# Fifteen Rounds of Changes to an Antibody Fv Against S-Adenosylmethionine Decarboxylase

The target is a bacterial S-adenosylmethionine decarboxylase, possibly a single domain of it.

Target sequence: MKKTKNYGKELIVDLHNCDPSTFSRKIIGRYFKELCKLIDMKRCELYWWDDYGLPPEKRQTKPHLKGTSAVQFIMTSNIVIHTLDILKNVYINIFSCKNFDAHKAMNFTKKWFRGNIVNYKVIERK

Starting antibody, VH and VL, each numbered sequentially: VH: EVQLVQSGPELKKPGASVKVSCKASGYTDPVYLINWVRQAPGQGLEWMGWIFSDKGLTTYADDFKGRFVFSLDTSVSTAYLQISSLKAEDTAVYYCERENSPGNWGQGTLVTVSS VL: DIQVTQSPSSLSASVGDRVTITCITSTDTYDRLNWYQQKPGKVPKLLISGADYLHPGVPSRFSGSGSGTDFTLTISSLQPEDVATYYCLQDRFYHDTFGQGTKVEIK

Here is the predicted structure of the unmutated complex.
């Protein structure tokens, strides 16, 4: 019987009680750089969605909204992050068709944001 | 609430072994990380390394590779530090710490090694 | 491992004095430099993370500054309850390193 090879896999990690000092664009950008070194991924473009550069009256204040979203494209798919300043939560998706050590990536992510892993999944992508 | 309770003080002779325990309560996380930190009498803090509950991943600081072994029993939420071939310079307080913001520290375990 | 040099090793100052403690690291820490306070007989307490983020409940007289390899903890007006040993900790990657500590006393 021939096994159908999966296209790739995705790691989902939910962190609570993170350190907000790690939520700046500078520190998140360094996270992507060092994560990609760890899991041997080549970085492409990096795009942001946040309040960066907005005057204070236009910035988000609600806990579910105040934070930073970013997508780090990689040659073999993408890495998506969402951080919440007030809740101190981090949500990350690491999706790649190139294989990677999800357990090392999860450990590195926890160490980087100094948070508690409250949920994670490794999902095969067909 | 997470609380870390360490085993009591130990008095040992050189060449013996010791196993310090660090029991956590309030663990709901599917994976977690425990740091170990040493403080010799009158001295500063020394980071020894950590153990990650998933797959037993570990890292040891250079000075703690060899005689120092971290382990974890997730069924009883307890981390262990084992020190073999004890030397007098191993006399110290040994802390466990679970990384949070702010972090949770165990109360410390004094290990005394003397003839 | 990244080496961390903390100075001074001890200092004595009067209540109300401005106190500064420095850490220099052997390589760029990506500003992952943290400051801990350890009062006699107590476990360490985190004051500042990421060079300059003051944790909730820490008095505002404490501040952190610096970047790259050079970092400073400042107590703007020393109080009697600030008698402690202060440690910096770099945690850039898998390996952490404490500075050797700075013992702060009141004259």
């Amino acid at each position: 019987m021939k096994k159908t090879k999966n296209y790739g896999k995705e790691l989902i990690v939910d962190l609570h009680n993170c350190d907000p000092s790690t939520f700046s664009r500078k520190i998140i950008g360094r996270y992507f750089k060092e994560l990609c070194k760890l899991i041997d991924m080549k970085r492409c473009e990096l795009y942001w969605w946040d309040d960066y550069g907005l005057p204070p009256e236009k910035r988000q204040t609600k806990p579910h909204l105040k934070g930073t979203s970013a997508v780090q494209f990689i040659m073999t798919s993408n890495i998506v992050i969402h951080t919440l300043d007030i809740l101190k939560n981090v949500y990350i998706n690491i999706f790649s068709c190139k294989n990677f050590d999800a357990h090392k990536a999860m450990n590195f992510t926890k160490k980087w944001f100094r948070g508690n892993i409250v949920n994670y999944k490794v999902i095969e992508r067909k | 609430e997470v609380q870390l309770v360490q085993s009591g003080p130990e008095l040992k002779k050189p060449g013996a072994s010791v196993k310090v325990s660090c029991k956590a309560s309030g663990y709901t996380d599917p994976v977690y990380l425990i740091n170990w930190v040493r403080q010799a009498p009158g001295q500063g803090l020394e980071w020894m390394g950590w153990i990650f509950s998933d797959k037993g991943l570990t890292t040891y600081a250079d000075d703690f590779k060899g005689r120092f072994v971290f382990s974890l029993d997730t069924s009883v939420s307890t981390a262990y530090l084992q020190i073999s071939s004890l030397k007098a310079e191993d006399t110290a307080v040994y802390y466990c710490e679970r990384e949070n913001s702010p972090g949770n520290w165990g109360q410390g375990t004094l290990v005394t090694v003397s003839s | 491992d990244i080496q961390v040099t903390q100075s001074p090793s001890s200092l004595s100052a009067s209540v109300g004095d401005r106190v500064t403690i420095t850490c220099i690291t052997s390589t760029d820490t990506y500003d992952r430099l943290n400051w801990y306070q350890q009062k006699p007989g107590k476990v360490p307490k985190l004051l500042i993370s990421g060079a300059d983020y003051l944790h909730p409940g820490v008095p505002s007289r404490f501040s952190g500054s610096g970047s790259g390899t050079d970092f400073t903890l400042t107590i703007s007006s020393l109080q009697p309850e600030d008698v402690a040993t202060y440690y910096c900790l770099q945690d850039r990657f898998y390996h952490d390193t404490f500075g050797q500590g700075t013992k702060v006393e009141i004259k």

All structures and binding effects described here are computed estimates, not measurements, and would need to be confirmed by experiment.

1. The first round combined VH F52G + VH S101I + VL S49L, and the modelled interaction got much weaker, so the starting design remained the baseline. In that design, VH Phe52 in CDR-H2 packed against target Met106, Asn107, Lys110 and Ile117. VH Ser101 in CDR-H3 lay against target Asp19, and VL Ser49, a framework residue, hydrogen-bonded to the same aspartate. The variant had no reliably modelled position on the target, so its new contacts cannot be read. One likely factor is that glycine has no side chain to replace the broad ring of Phe52, but the three changes were not separated.

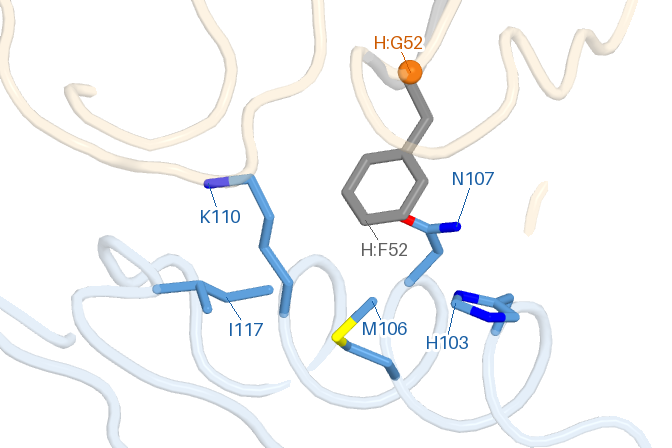
VH F52G near target His103, Met106, Asn107, Lys110 and Ile117, with the old side chain in gray, the new one in orange and the target in blue. Each close-up shows one of several predicted models, with close polar atoms joined by dashes; the text goes by what most predictions agree on, which may be fewer bonds.

2. The second round made VH E99Q + VL D91F. Predicted binding was improved, and both changes were carried into a new baseline. Both residues sit in third CDR loops, and both had formed salt bridges, VH Glu99 with target Lys111 and VL Asp91 with target Arg114. Afterwards, VH Gln99 hydrogen-bonded to target Lys110 through both its backbone and its side chain, and it also packed on Arg114. VL Phe91 packed on Arg114 as well, and the backbone of VH Ser101 gained a hydrogen bond to that arginine's backbone. The gain may reflect the ability of an aromatic ring to sit favourably against a positively charged side chain, though the pair was tested only together.

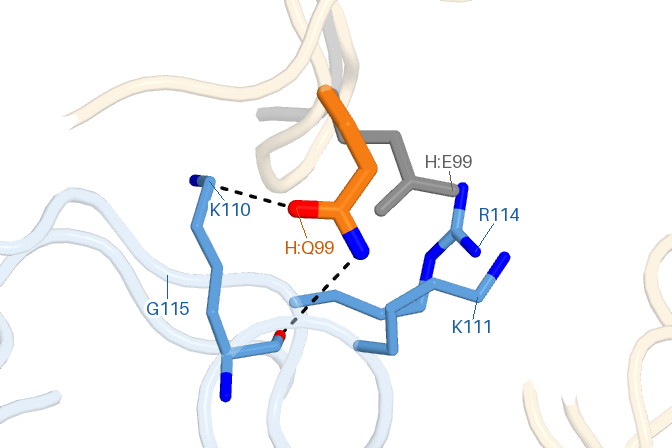
VH E99Q beside target Lys110, Lys111, Arg114 and Gly115.

3. With VH Q99I + VL R32L + VL F91L, predicted binding was reduced, and the baseline was kept. VH Ile99 retained the backbone hydrogen bond to target Lys110 and the packing on Arg114, but the side-chain hydrogen bond was gone. In CDR-L1, VL Arg32 had packed on target Trp112 and bonded to the backbone of Lys111 and Trp112; Leu32 kept only the packing. VL Leu91 made just slight contact with Arg114. A few new hydrogen bonds appeared elsewhere, to target Ser21 and Tyr120, without making up the difference. A plausible reason is that aliphatic side chains cannot supply the hydrogen bonds that Gln99 and Arg32 had made.

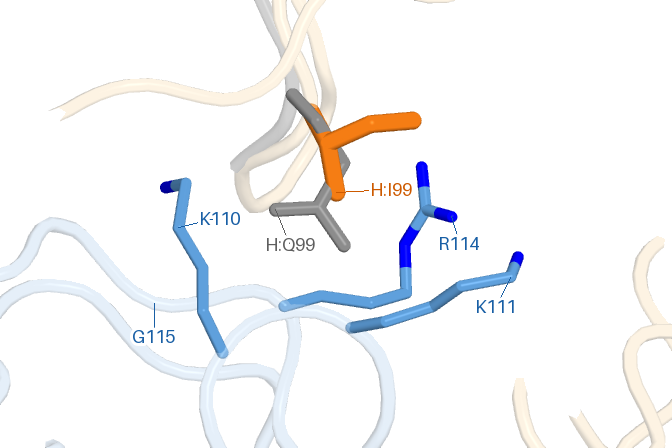
VH Q99I beside target Lys110, Lys111, Arg114 and Gly115.

4. Round four tested VL S49H + VL Y53R, and the modelled interaction became much weaker. The baseline did not change. VL Ser49 had hydrogen-bonded to target Asp19, while VL Tyr53, in CDR-L2, had packed on target Pro20 and Ser21. No dependable placement was predicted for the variant. Arginine is long enough to cover a neighbouring surface but lacks tyrosine's aromatic ring, which may matter against Pro20. The larger histidine at position 49 could equally be responsible.

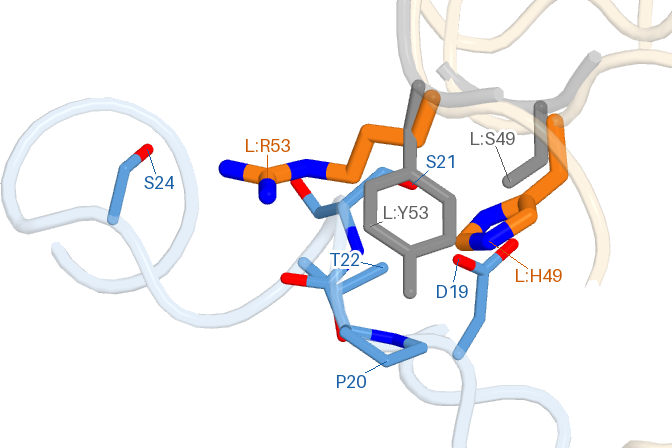
VL S49H and VL Y53R laid onto the earlier pose, near target Asp19, Pro20, Ser21, Thr22 and Ser24.

5. VH P30G + VH Y32R came next, both in CDR-H1. Predicted binding was strongly reduced, and neither change was kept. In the baseline, VH Pro30 packed on target Val118 and Tyr120, whereas VH Tyr32 made only marginal contact with target Lys110. The model gave no trustworthy arrangement for the pair. Arginine at position 32 would bring a positive charge towards Lys110, which is a possible source of repulsion, but the loss of the proline side chain cannot be excluded.

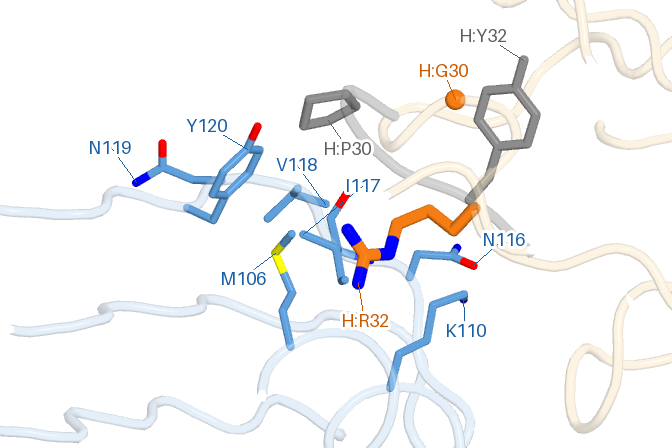
VH P30G and VH Y32R laid onto the earlier pose, near target Met106, Lys110, Asn116, Ile117, Val118, Asn119 and Tyr120.

6. In the sixth round, VH D29S + VL R32K left the modelled interaction far weaker, so the baseline stood. VH Asp29 in CDR-H1 had packed on target Ile117. VL Arg32 had packed on target Trp112 and hydrogen-bonded to the backbone of Lys111 and Trp112. Where the variant would sit could not be predicted with any certainty. Lysine keeps arginine's positive charge, so loss of charge at position 32 is not the explanation. The contacts do not show which change did the harm.

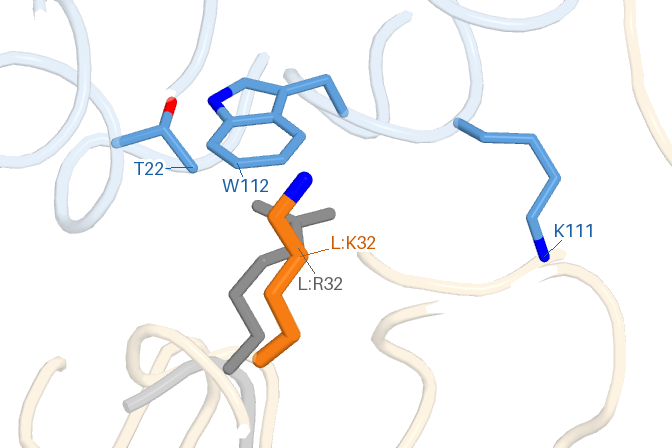
VL R32K laid onto the earlier pose, near target Thr22, Lys111 and Trp112.

7. Round seven paired VH P30W + VH F52Q. Much weaker binding was predicted, and the baseline was retained. VH Pro30 had rested on target Val118 and Tyr120, and VH Phe52 on target Met106, Asn107 and Ile117. Again, the model settled on no convincing pose. Glutamine is polar and lacks an aromatic ring, so it may be a poor substitute beside Met106 and Ile117. The much larger tryptophan at position 30 may also have contributed.

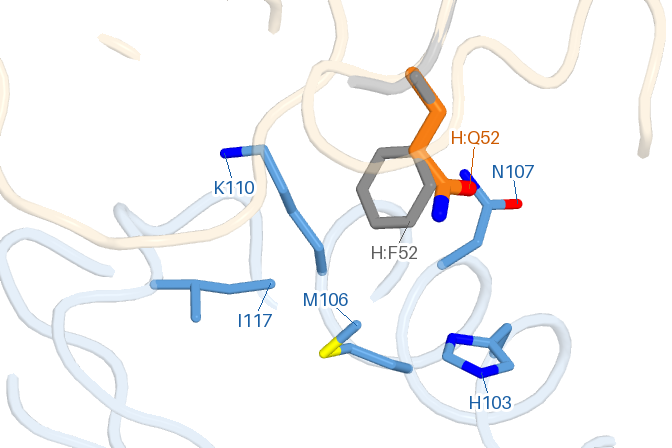
VH F52Q laid onto the earlier pose, near target His103, Met106, Asn107, Lys110 and Ile117.

8. For VH Q99S + VL Y30F + VL H55K, the predicted interaction fell sharply, and the baseline went forward unaltered. VH Gln99 had been hydrogen-bonded to target Lys110 and packed on Arg114. VL Tyr30 in CDR-L1 had packed on target Arg30 and Glu34, with a backbone hydrogen bond to Arg30, and VL His55 in CDR-L2 had only grazed Asp19. The variant's binding position was too uncertain to interpret. Serine is shorter than glutamine and may not reach as far towards Lys110, but this round alone cannot single out position 99.

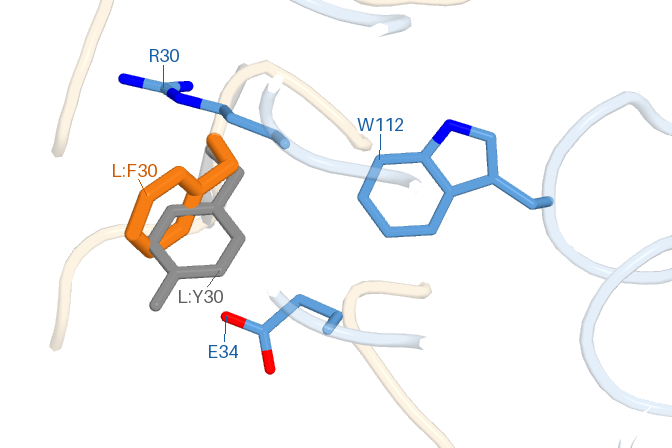
VL Y30F laid onto the earlier pose, near target Arg30, Glu34 and Trp112.

9. Round nine changed the light chain at three places, VL S49F + VL Y53V + VL D96P. Predicted binding was greatly reduced, and the baseline stayed in place. VL Ser49 had hydrogen-bonded to target Asp19, VL Tyr53 had packed on target Pro20 and Ser21, and VL Asp96 in CDR-L3 had formed a salt bridge with target Lys111. No firm docking position emerged for the variant. Proline is uncharged and cannot replace that salt bridge, which offers one possible reason among three overlapping changes.

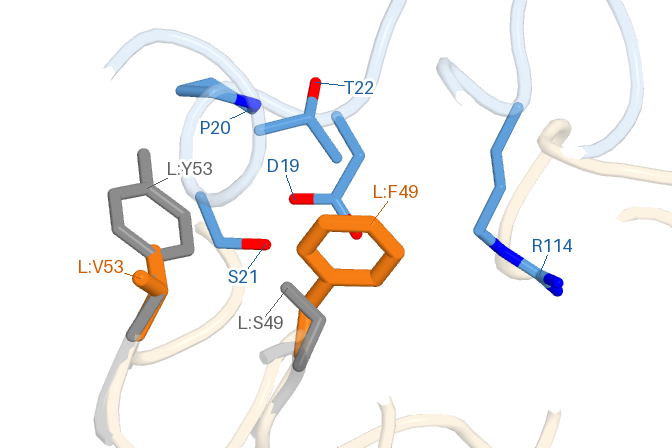
VL S49F and VL Y53V laid onto the earlier pose, near target Asp19, Pro20, Ser21, Thr22 and Arg114.

10. Round ten introduced VH P102N + VL Y30F + VL D31S. The modelled interaction got stronger, and all three changes joined the baseline. The edited sites themselves do not explain this. VH position 102, in CDR-H3, had no steady target contact before or after. VL Phe30 still packed on target Arg30 but lost its contact with Glu34 and the backbone hydrogen bond, and VL Ser31 gave up a salt bridge with target Lys26. The gains came from unchanged CDR-H3 residues: the backbone of VH Asn100 bonded to target Arg114, and the side chain of VH Ser101 bonded to the backbone of Asn17. These new hydrogen bonds may have outweighed the losses. Y30F had also been part of round eight, so it was evidently not disruptive in every combination.

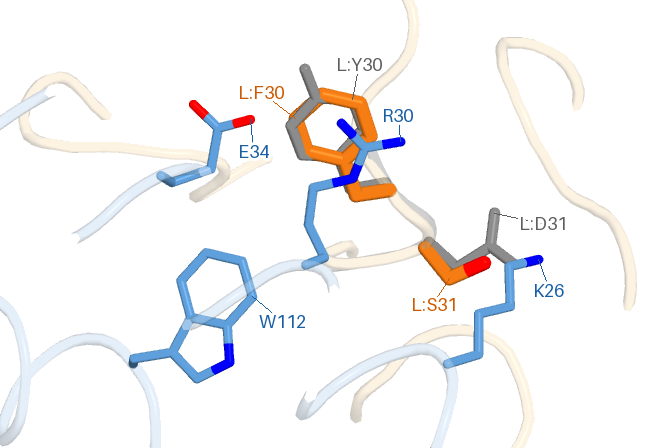
VL Y30F and VL D31S near target Lys26, Arg30, Glu34 and Trp112.

11. Three phenylalanines were replaced in VH F52P + VL F30S + VL F93W, and the predicted interaction weakened severely. The baseline was kept. VH Phe52 had packed on target Met106, Asn107 and Ile117, VL Phe30 on target Arg30, and VL Phe93 in CDR-L3 on target Glu34. The variant could not be positioned with confidence. Two of the replacements removed an aromatic ring, a plausible cost, while tryptophan kept aromaticity but added bulk. Their separate effects are unknown.

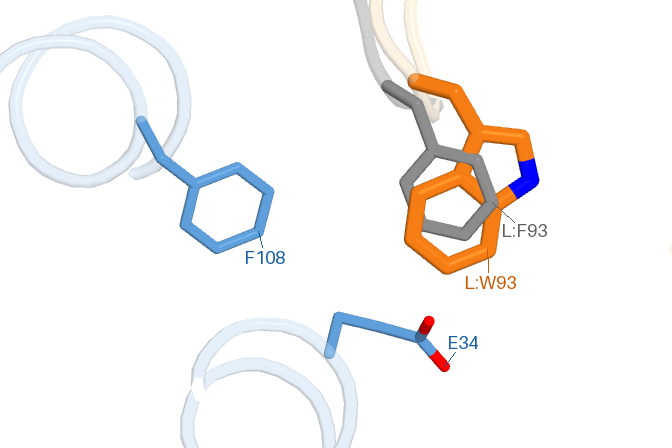
VL F93W laid onto the earlier pose, near target Glu34 and Phe108.

12. Round twelve consisted of VH D29E + VL G50P + VL F93L. Much weaker binding was predicted, leaving the baseline as it was. VH Asp29 had made slight contact with target Asn116 and Ile117, VL Gly50 in CDR-L2 had brushed target Ser21, and VL Phe93 had packed on target Glu34. Once more, the model found no clear binding arrangement. Proline is far more rigid than glycine and may have disturbed the loop, but leucine's lack of an aromatic ring is another candidate.

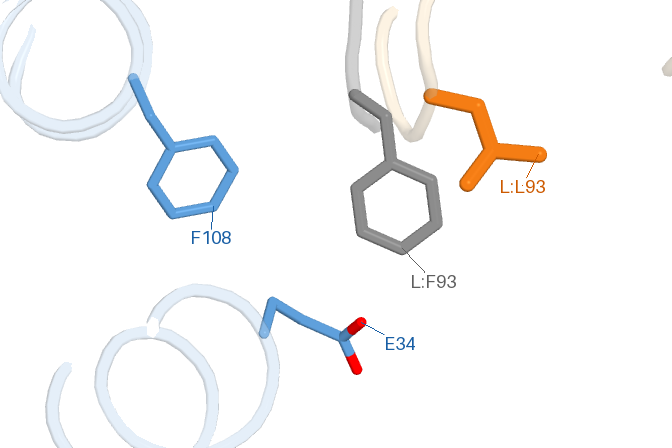
VL F93L laid onto the earlier pose, near target Glu34 and Phe108.

13. With VH L57E + VL T29D + VL R32H, predicted binding was improved, and the three changes entered the baseline. VH Leu57 in CDR-H2 had packed on target Lys104; Glu57 made only slight contact with Lys104 and Asn107. VL Asp29 gained a backbone hydrogen bond to target Arg30. VL His32 gave up the contacts of Arg32 with Lys111 and Trp112 and packed on target Ile27 instead. Elsewhere, VH Gln99 gained a side-chain bond to the backbone of Lys111, and VL Phe91 now packed on Lys111 too, while VH Leu33, Trp50 and Phe52 each lost a contact. Together the changes made the antibody less positive, which may suit a surface rich in lysine and arginine.

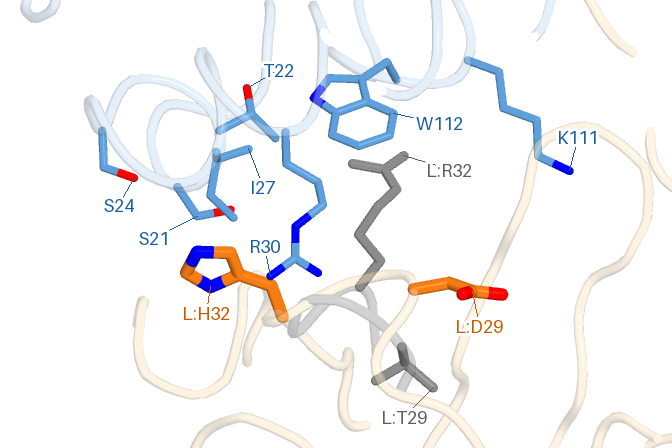
VL T29D and VL R32H near target Ser21, Thr22, Ser24, Ile27, Arg30, Lys111 and Trp112.

14. Round fourteen tried VL D28T + VL H55N, and predicted binding was essentially unchanged, so the baseline was not replaced. VL Asp28 in CDR-L1 had only touched target Arg30 lightly, and VL His55 had done the same with target Asp19. Neither replacement made a steady contact. The likely reason is that little interaction was available to lose at either position.

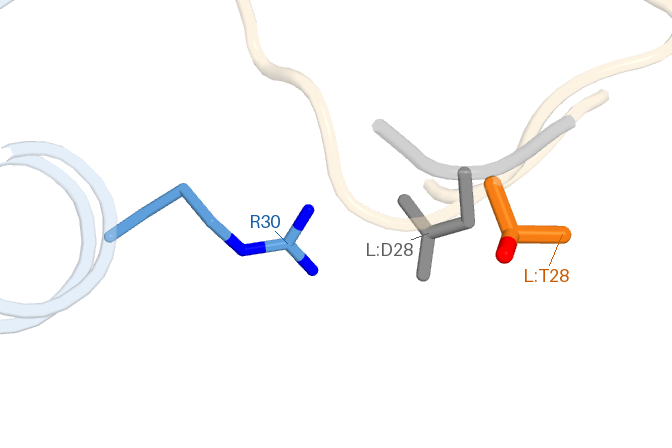
VL D28T near target Arg30.

15. The last round, VH F52H + VH N100H + VH S101K, made the modelled interaction much weaker, and the baseline was kept. VH Phe52 had packed on target Asn107, and VH Asn100 had lightly touched Arg114 and Asn116. VH Ser101 had packed on Asp19, bonded to the backbone of Asn17 and made backbone hydrogen bonds to Arg114. The variant's placement was left unresolved. Lysine at position 101 would put a positive charge near Arg114, a possible source of repulsion, though the other two changes may share the blame.

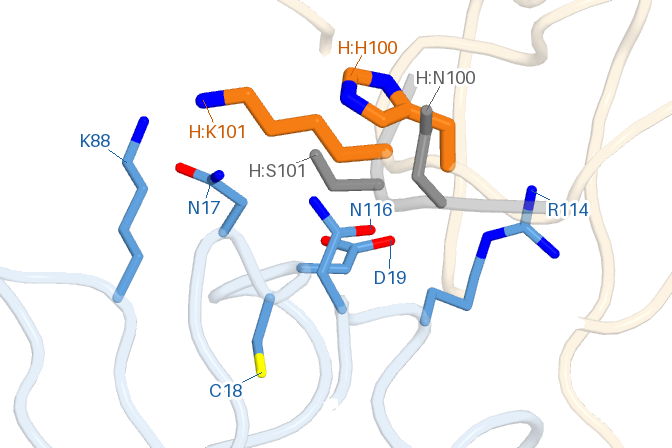
VH N100H and VH S101K near target Asn17, Cys18, Asp19, Lys88, Arg114 and Asn116.

The best design overall was the one from round thirteen, with a predicted interaction far stronger than that of the starting antibody. It carries VH L57E + E99Q + P102N and VL T29D + Y30F + D31S + R32H + D91F.

Final antibody, VH and VL: VH: EVQLVQSGPELKKPGASVKVSCKASGYTDPVYLINWVRQAPGQGLEWMGWIFSDKGETTYADDFKGRFVFSLDTSVSTAYLQISSLKAEDTAVYYCERQNSNGNWGQGTLVTVSS VL: DIQVTQSPSSLSASVGDRVTITCITSTDDFSHLNWYQQKPGKVPKLLISGADYLHPGVPSRFSGSGSGTDFTLTISSLQPEDVATYYCLQFRFYHDTFGQGTKVEIK

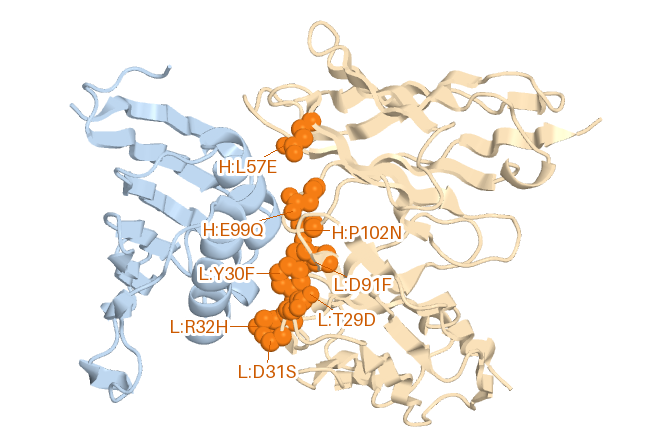
The whole final complex, with the target in pale blue, the antibody in pale orange and the side chains that differ from the start as orange spheres.

For this target, the predictions favor a binder that meets the Lys110, Lys111 and Arg114 region with hydrogen bonds and aromatic surface as well as charge. Glutamine at VH 99 fared best there; isoleucine and serine both appeared in weaker combinations. Phenylalanine at VL 91 was part of an improvement, and leucine was not. VL Asp96 supplies a salt bridge to Lys111 that is probably worth keeping.

Around this region, VH Phe52, VL Tyr53 and VL Phe93 are best left aromatic, and VH Pro30 left as proline. Small, polar serines at VH 101 and VL 49 also look preferable, since every bulkier replacement tried there coincided with a large predicted loss. These losses always came in combinations, so each position's own share remains uncertain.

CDR-L1 was more adaptable. Phenylalanine at 30, serine at 31 and histidine at 32 were all accepted in improved designs, even though a salt bridge to Lys26 was lost, whereas lysine and leucine at 32 appeared only in weaker ones. The main things to avoid are bulk at the two serines, loss of the aromatic contacts and added positive charge near Lys110 or Arg114. Net charge alone is not a reliable guide, because replacing two acidic residues in round two accompanied a predicted gain.